# A nanobody against a Shewanella DUF427 protein

The starting design is a nanobody modelled against a DUF427 domain-containing protein from an uncultured Shewanella species.

Target sequence: MSELTQHYADIKPSSQHVQFMLDGVIVANSHQALILKEVSPKGEFPPVWYIPVGDIIGTYLDKTNLHTFCPIKGEASYYSMNVNGTVYDNIVWYYSDPLPPVAAIKGYVSFDLSRVSHSIIS

Starting nanobody: QVQLQESGGGLVQAGGSLRLSCAVSGIPVSIAFMYWYRQAPGKQRELVAIIMIDGDIIYADSAKGRFTISRDNTKNTVYLQMDNLKPEDTAVYYCNAGISGDRYWGQGTQVTVSS

Computed backbone of the complex, before any changes:
Amino acid sequence: MSELTQHYADIKPSSQHVQFMLDGVIVANSHQALILKEVSPKGEFPPVWYIPVGDIIGTYLDKTNLHTFCPIKGEASYYSMNVNGTVYDNIVWYYSDPLPPVAAIKGYVSFDLSRVSHSIIS
Amino acid sequence: QVQLQESGGGLVQAGGSLRLSCAVSGIPVSIAFMYWYRQAPGKQRELVAIIMIDGDIIYADSAKGRFTISRDNTKNTVYLQMDNLKPEDTAVYYCNAGISGDRYWGQGTQVTVSS
């Protein structure tokens, strides 16, 4: 890898059953997660779980107008979640047209793990 | 009980068009992530398109520019308009709904594109 590829991601599937919770409420379950490990010039990021969009509980979701850009992933779109009357802004994201290095995350979402907790079931 | 029924498949010449329908009962399509998948003989099932609960659309690279997914909430039906069909589009096409962490599948509809 050249110096120009200091920003990269490695994606591996997981067969584990992962459950995501917000304020004690289950907001997603998946047996088809991907684990993304991202390295940038600023260092390695903590691993991030991506799950198929259909494994999230859609009744909690509110679309937002936030869009962000990652040079290796592309443009992210966001949802907030409303759980028991509490709004968690921009806590879910996805890439509808991910760039080639991370093409595998097409159709997947991820969560802000500083606010969303997760557990491996079994 | 949730049921998905695909229709609209058939035999078509290369360059032709087909419109697939997925009639859904038991849930409103407006609250589900709706998918089209396809599976050719001897191949793994692959994504074709997703329509998100907010109406945003994701296409597989093989579908972009030729296929259009849409949703009619009044008829509780999802469509896949397939234009400029090629022999490699020959497959069984499946509708799938994701809601509340559960996945529901239709039985599929055969699309055959002859050269």

Numbering is sequential along each chain, rather than following an antibody scheme. Every structure and outcome here is computed, not measured.

The nanobody's CDR1 lies against the target's helical Val53 and Gly54. CDR2 extends across target Lys63, Tyr79 and Tyr94, while CDR3 pairs a charge with target Asp55. Each candidate changes the current lead, initially this design, and is compared with it.

## CDR1 and CDR2 around target Val53

Q: In CDR1, Phe33 rests against target Val53, Gly54, Ile56 and Leu61. Is F33V likely to harm binding?

A: Yes, the predicted harm is large. The model no longer settles on a reliable pose. Valine is probably too short to cover this nonpolar patch as the ring does.

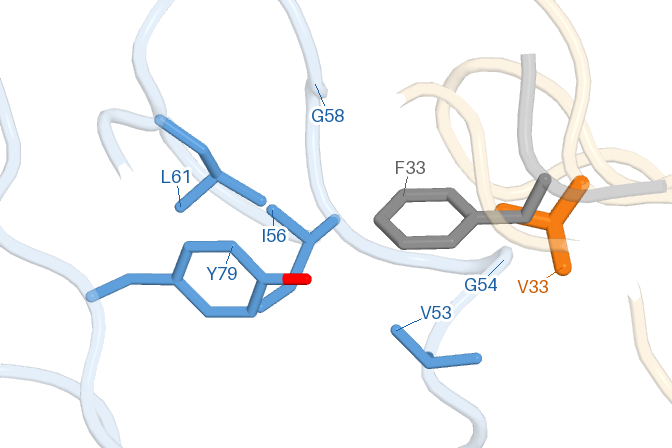
F33V beside target Val53, Gly54, Ile56 and Leu61, with the old side chain gray, the new one orange and target residues blue. Only one of the repeated predictions is pictured each time, with dashes for its possible hydrogen bonds; only those that persist from model to model count as bonds in the text.

Q: The backbone of CDR2's Tyr59 hydrogen-bonds to target Lys106. True or false: Y59N is predicted to bind less tightly than the current lead.

A: False; it is predicted to bind more tightly and becomes the lead. Asn59 keeps the same bond, which needs no particular side chain, so the contacts leave the gain unexplained.

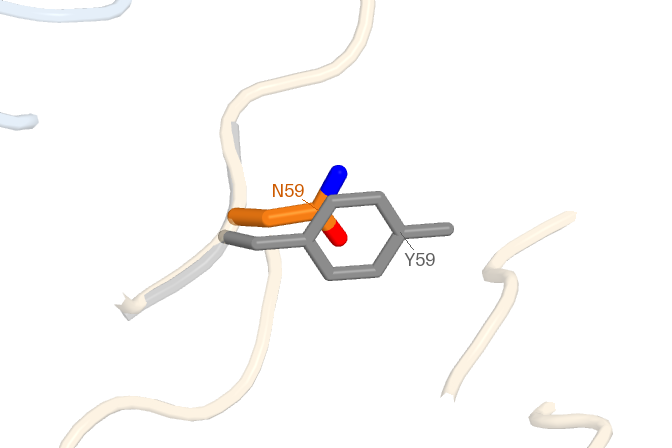
Y59N, with no target residue near enough to be drawn.

Q: Met52 in CDR2 lies against target Val53, Tyr79 and Tyr94. After M52L, does predicted binding go down?

A: Yes, and the change is not kept. Leu52 still meets Val53 and Tyr94 but misses Tyr79, perhaps because it is shorter and less flexible. Binder Phe33 also loses target Ile56, and binder Asp56 loses its hydrogen bond to Tyr94, which may matter in this setting.

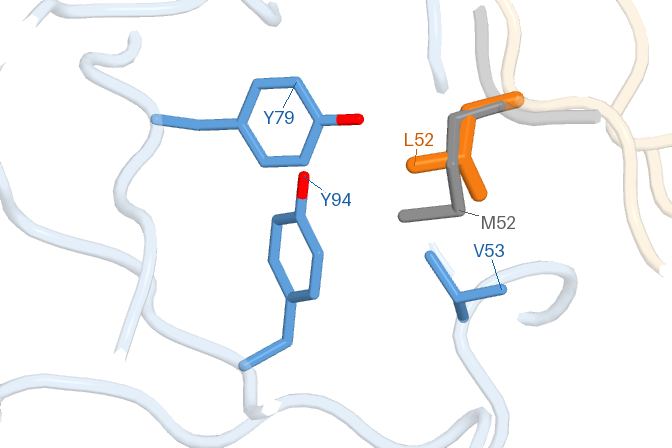
M52L with target Val53, Tyr79 and Tyr94.

Q: F33P replaces the CDR1 ring that covers target Val53, Gly54, Ile56 and Leu61. Is this predicted to be the better binder?

A: No, it is predicted to be far worse, with no dependable placement on the target. Proline offers little reach and constrains the backbone, so it probably leaves the patch uncovered.

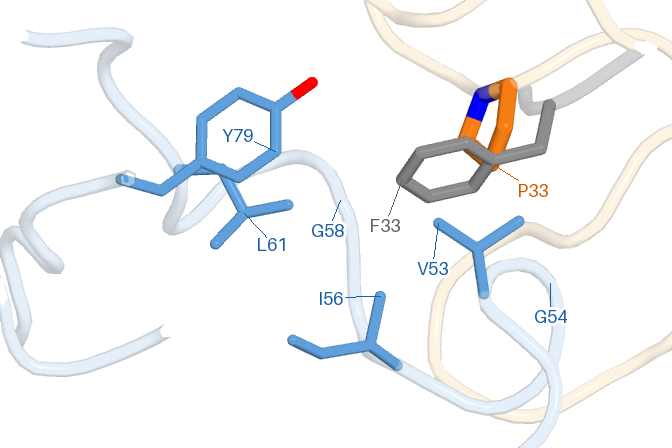
F33P with target Val53, Gly54, Ile56 and Leu61.

## CDR3 and CDR1 along target Gly54 to Thr59

Q: Ile99 in CDR3 only grazes target Gly54. Is I99F likely to harm binding?

A: No, it is likely beneficial, and it joins the lead. Phe99 also just grazes Gly54, so the contacts do not explain the improvement. The ring might support the loop's shape.

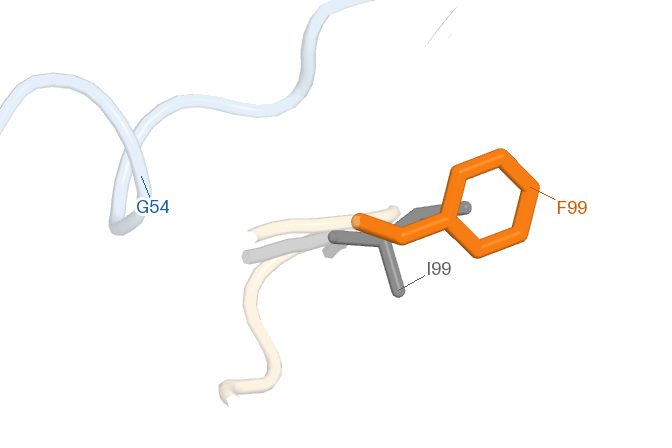
I99F near target Gly54.

Q: CDR1's Ile31 brushes target Thr59, and CDR3's Ser100 brushes target Ile57. True or false: I31N with S100N is predicted to bind less tightly.

A: False; predicted binding is tighter, and both changes carry forward. Asn31 has no steady contact, Asn100 lightly touches Ile57 and Thr59, and binder Ile53 loses contact with target Leu61 and Tyr79. Polar side chains may suit these marginal positions, but neither change can be credited separately.

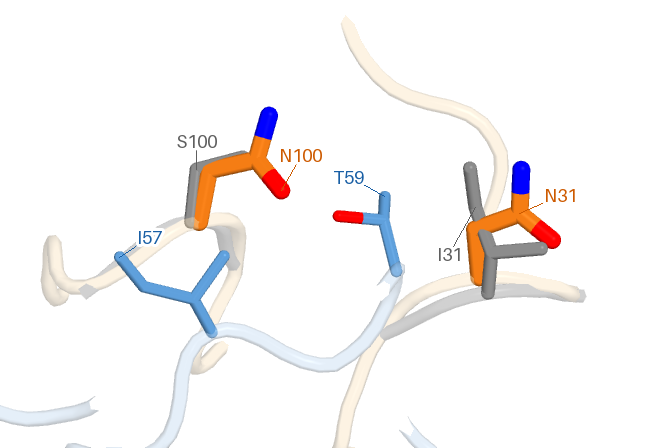
I31N and S100N with target Ile57 and Thr59.

Q: In CDR1, Phe33 now covers target Val53, Gly54 and Leu61, while Tyr35 lies against Gly54 and hydrogen-bonds to its backbone. After F33G with Y35I, does predicted binding fall?

A: Yes, steeply, and the pose becomes uncertain. Glycine has no side chain to pack, and isoleucine has no hydroxyl to donate a hydrogen bond. Either loss could contribute.

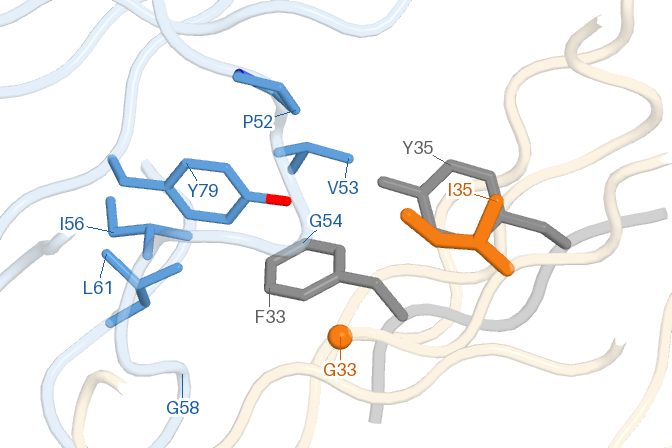
F33G and Y35I with target Val53, Gly54, Leu61 and their neighbours.

Q: F33T with Y35W replaces those same rings, which cover target Val53, Gly54 and Leu61 and supply the bond to Gly54. Is this predicted to be the better binder?

A: No, far worse. Thr33 only skims Val53 and Gly54. Trp35 presses against target Pro52, Val53 and Gly54 but lacks the hydrogen bond. Its bulk apparently cannot offset what the pair gives up.

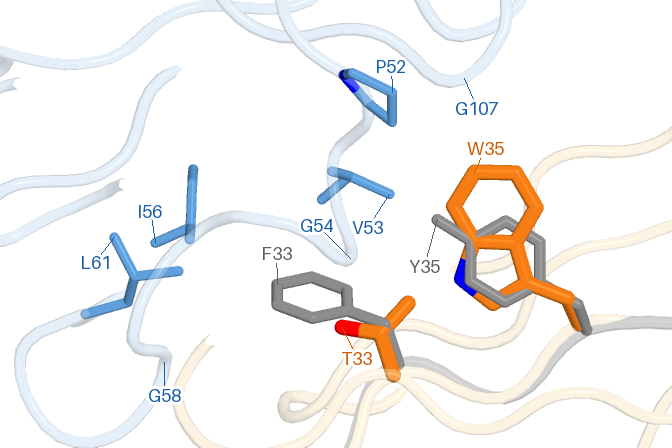
F33T and Y35W with target Pro52, Val53, Gly54 and their neighbours.

Q: Gly101 in CDR3 makes only faint contact with target Asp55, Ile56 and Ile57. Is G101V likely to harm binding?

A: No, it is likely beneficial and gives a new lead. Val101 nestles against target Ala28, Asn29, Ile56 and Ile57, plausibly filling a largely nonpolar space that glycine leaves open. CDR1 gains contacts too: Asn31 with target Thr59, Phe33 with Gly58, and Tyr35 with Val53.

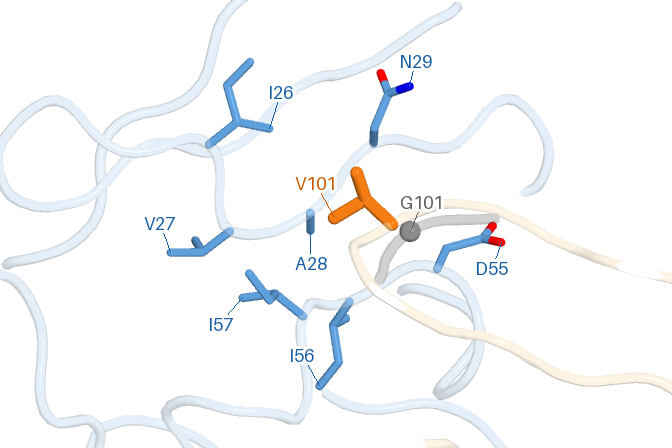
G101V with target Ala28, Asn29, Ile56 and Ile57.

Q: CDR3's Phe99 lightly touches target Gly54 and Thr59. True or false: F99S is predicted to bind less tightly.

A: True, much less tightly. Ser99 still brushes Gly54, but binder Asn31, Phe33 and Val101 lose target Thr59, Gly58 and Ala28, respectively. Since phenylalanine also outperforms isoleucine, a large side chain here may brace the surrounding loops.

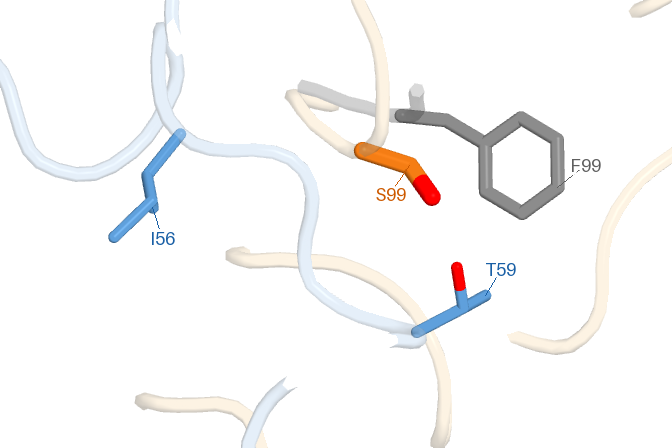
F99S with target Ile56 and Thr59.

Q: Arg103 in CDR3 lies against target Gly54, hydrogen-bonds to its backbone and forms a salt bridge with target Asp55. After R103E, does predicted binding drop?

A: Yes, sharply. Glu103 merely grazes target Gln32, while binder Phe33 loses target Gly58 and Val101 loses Ile56. Glutamate cannot donate the hydrogen bond, and Asp55 probably repels its negative charge.

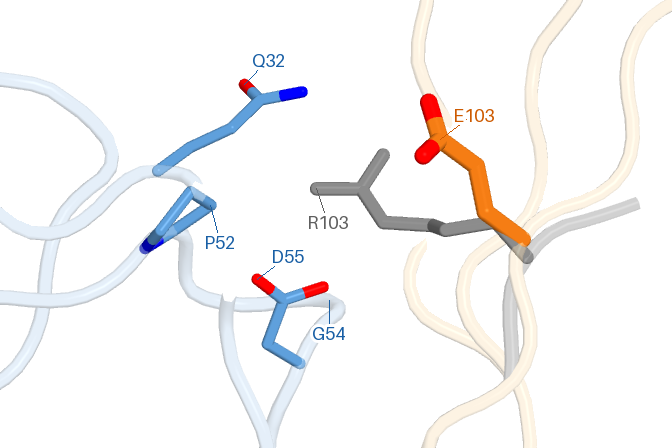
R103E with target Gln32, Gly54 and Asp55.

## The CDR2 face and its neighbouring loops

Q: In CDR2, Asp56 hydrogen-bonds to target Tyr94, and Asn59's backbone bonds to target Lys106. Is D56Y with N59Q predicted to be the better binder?

A: No, it is predicted to be far worse, and no trustworthy pose emerges. Swapping a small acid for a bulky ring near target Lys63 is a plausible cause, although the glutamine's effect cannot be separated out.

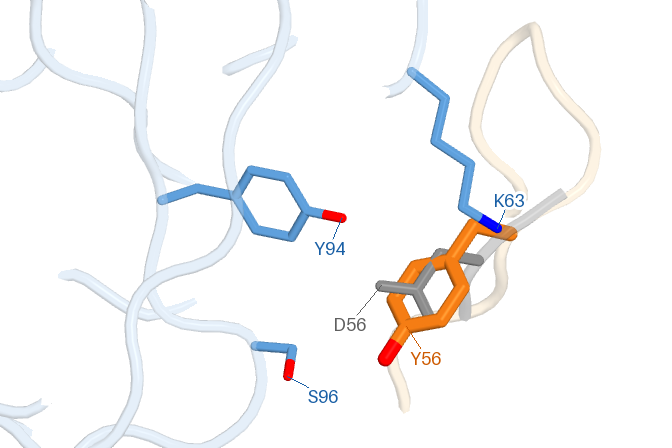
D56Y with target Lys63, Tyr94 and Ser96.

Q: CDR1's Phe33 now spans target Val53, Gly54, Ile56, Gly58 and Leu61. Is F33L likely to harm binding?

A: Yes, the expected harm is large, and the model cannot place the nanobody with confidence. Leucine is sizeable and hydrophobic, which suggests that this patch needs the broad, flat shape of the ring as well as nonpolar character.

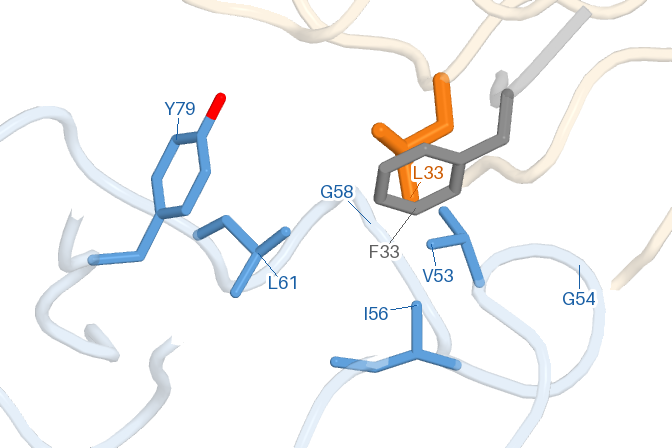
F33L with target Val53, Gly54, Ile56, Gly58 and Leu61.

Q: In CDR2, Ile50 meets target Val53, and Ile58 meets target Tyr94, Ser96 and Lys106. True or false: I50L with I58L is predicted to bind less tightly.

A: True. Leu50 keeps Val53, and Leu58 keeps Ser96 and Lys106 but loses Tyr94. Binder Tyr35 also slips off Val53. The size of each side chain is unchanged, so branching probably matters at one or both positions.

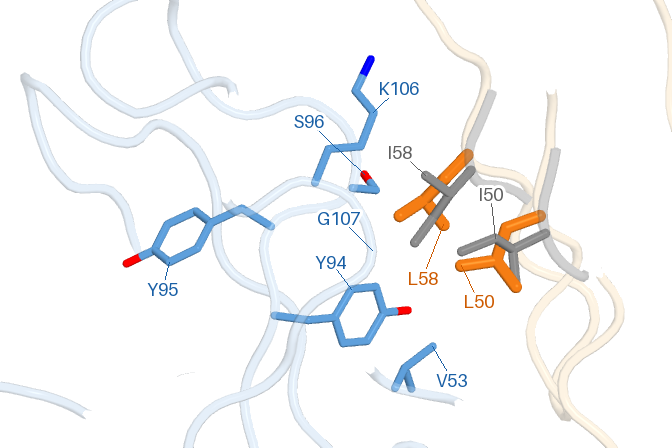
I50L and I58L with target Val53, Tyr94, Ser96 and Lys106.

Q: Asn100 in CDR3 just reaches target Ile57 and Thr59. After N100H, does predicted binding decline?

A: Yes, by a wide margin. His100 skims target Gly54, Asp55, Ile56, Ile57 and Thr59 without settling against any, and binder Val101 loses target Ala28 and Ile56. The larger ring may shift the loop, trading close packing for glancing contacts.

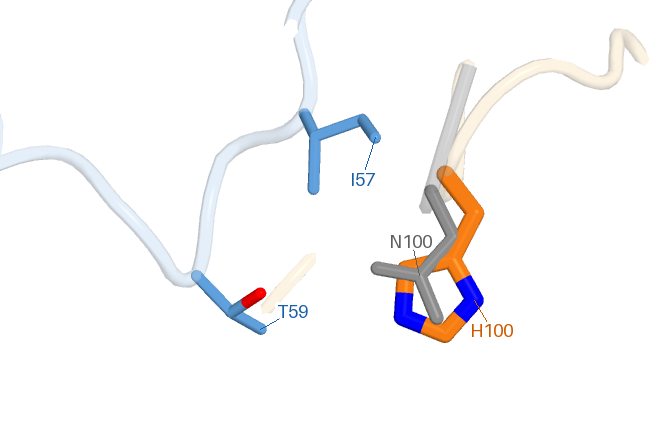
N100H with target Ile57 and Thr59.

Q: CDR2's Met52 contacts target Val53, Tyr79 and Tyr94, while CDR3's Val101 contacts target Ala28, Asn29, Ile56 and Ile57. Is M52L with V101G predicted to be the better binder?

A: No, it is predicted to be comparable, so the lead stays. Leu52 misses Tyr79, and Gly101 only brushes target Asp55, Ile56 and Ile57. Binder Asn31, Phe33 and Tyr35 lose target Thr59, Ile56 and Val53, respectively. These losses do not explain a level result; the effects of the changes may depend on their surroundings.

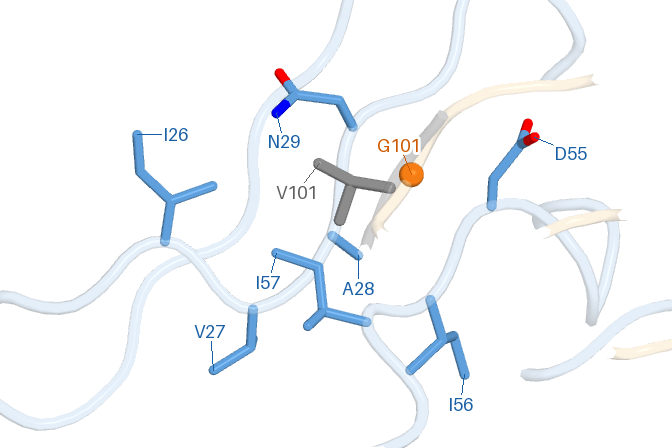
V101G with target Ala28, Asn29, Ile56 and Ile57.

Q: Within CDR2, Met52 touches target Val53, Tyr79 and Tyr94, and Asn59's backbone bonds to target Lys106. Is M52L with N59Y likely to harm binding?

A: No, the pair is likely beneficial and enters the lead. Leu52 meets Val53 and Tyr94, and the restored Tyr59 keeps the backbone bond. Binder Tyr35 loses Val53, and binder Asp56 loses its bond to Tyr94, so the contacts do not account for the gain. Both changes run against earlier single results, suggesting that the best residue at these positions depends on the rest of the design.

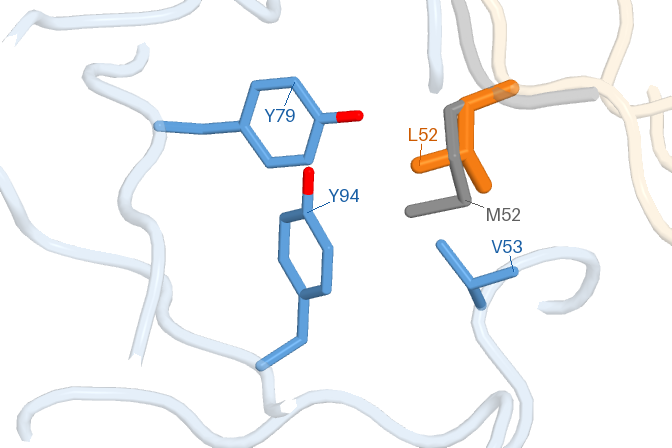
M52L with target Val53, Tyr79 and Tyr94.

Q: CDR2's Asp54 sits against target Lys63 and Tyr79, forming a salt bridge with the lysine and a hydrogen bond with the tyrosine. True or false: D54H is predicted to bind less tightly.

A: True, and the lead stands. His54 touches target Leu61, Lys63 and Tyr79 and hydrogen-bonds to Leu61's backbone. That probably fails to repay the lost salt bridge and Tyr79 bond. Binder Val101 also loses target Ile56.

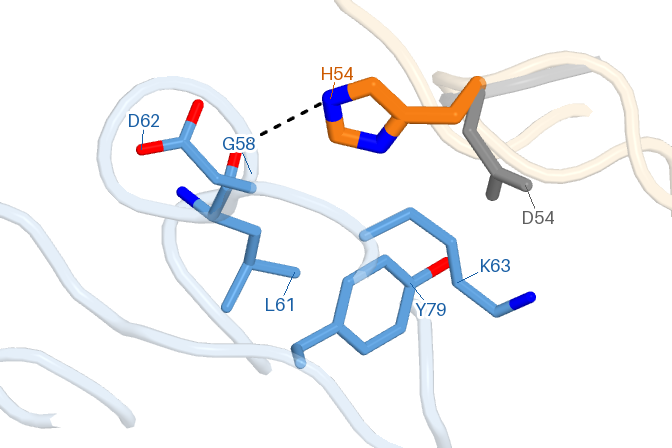
D54H with target Leu61, Lys63 and Tyr79.

## The whole interface

The best design overall carries I31N, M52L, I99F, S100N and G101V, with position 59 back to tyrosine. It is predicted to bind far better than the start, through a confidently modelled interface.

Final nanobody: QVQLQESGGGLVQAGGSLRLSCAVSGIPVSNAFMYWYRQAPGKQRELVAIILIDGDIIYADSAKGRFTISRDNTKNTVYLQMDNLKPEDTAVYYCNAGFNVDRYWGQGTQVTVSS

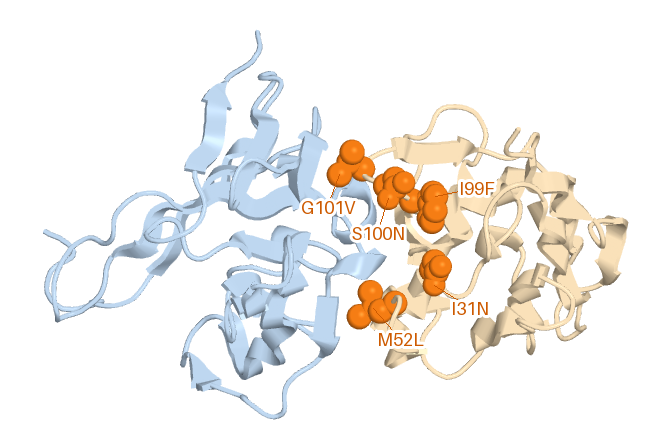
The final complex, with the target pale blue, the nanobody pale orange and side chains that differ from the start as orange spheres.

Q: What does this target want from a binder?

A: The predictions favor phenylalanine at binder position 33, covering the patch from target Val53 to Leu61. Every replacement tried, even leucine, does far worse in the model. Binder Tyr35 adds a hydrogen bond to target Gly54, though it is never changed alone.

In CDR3, they favor a large ring at 99, asparagine over histidine at 100, and a compact hydrophobic valine at 101 against target Ala28, Asn29, Ile56 and Ile57. Binder Arg103 supplies a positive charge for target Asp55 and a hydrogen-bond donor for Gly54.

In CDR2, they favor aspartate at 54 facing target Lys63 and Tyr79 and, on evidence from paired changes, aspartate at 56 and isoleucines at 50 and 58. Preferences at 52 and 59 vary with context. Binder framework residues Asp61 and Lys64 pair with target Lys106 and Asp97, but each also lies near a like charge, and neither is tested.

The predictions argue against removing the rings at binder positions 33 and 99, putting an acid at 103, or giving up close packing and paired charges for a wider spread of contacts.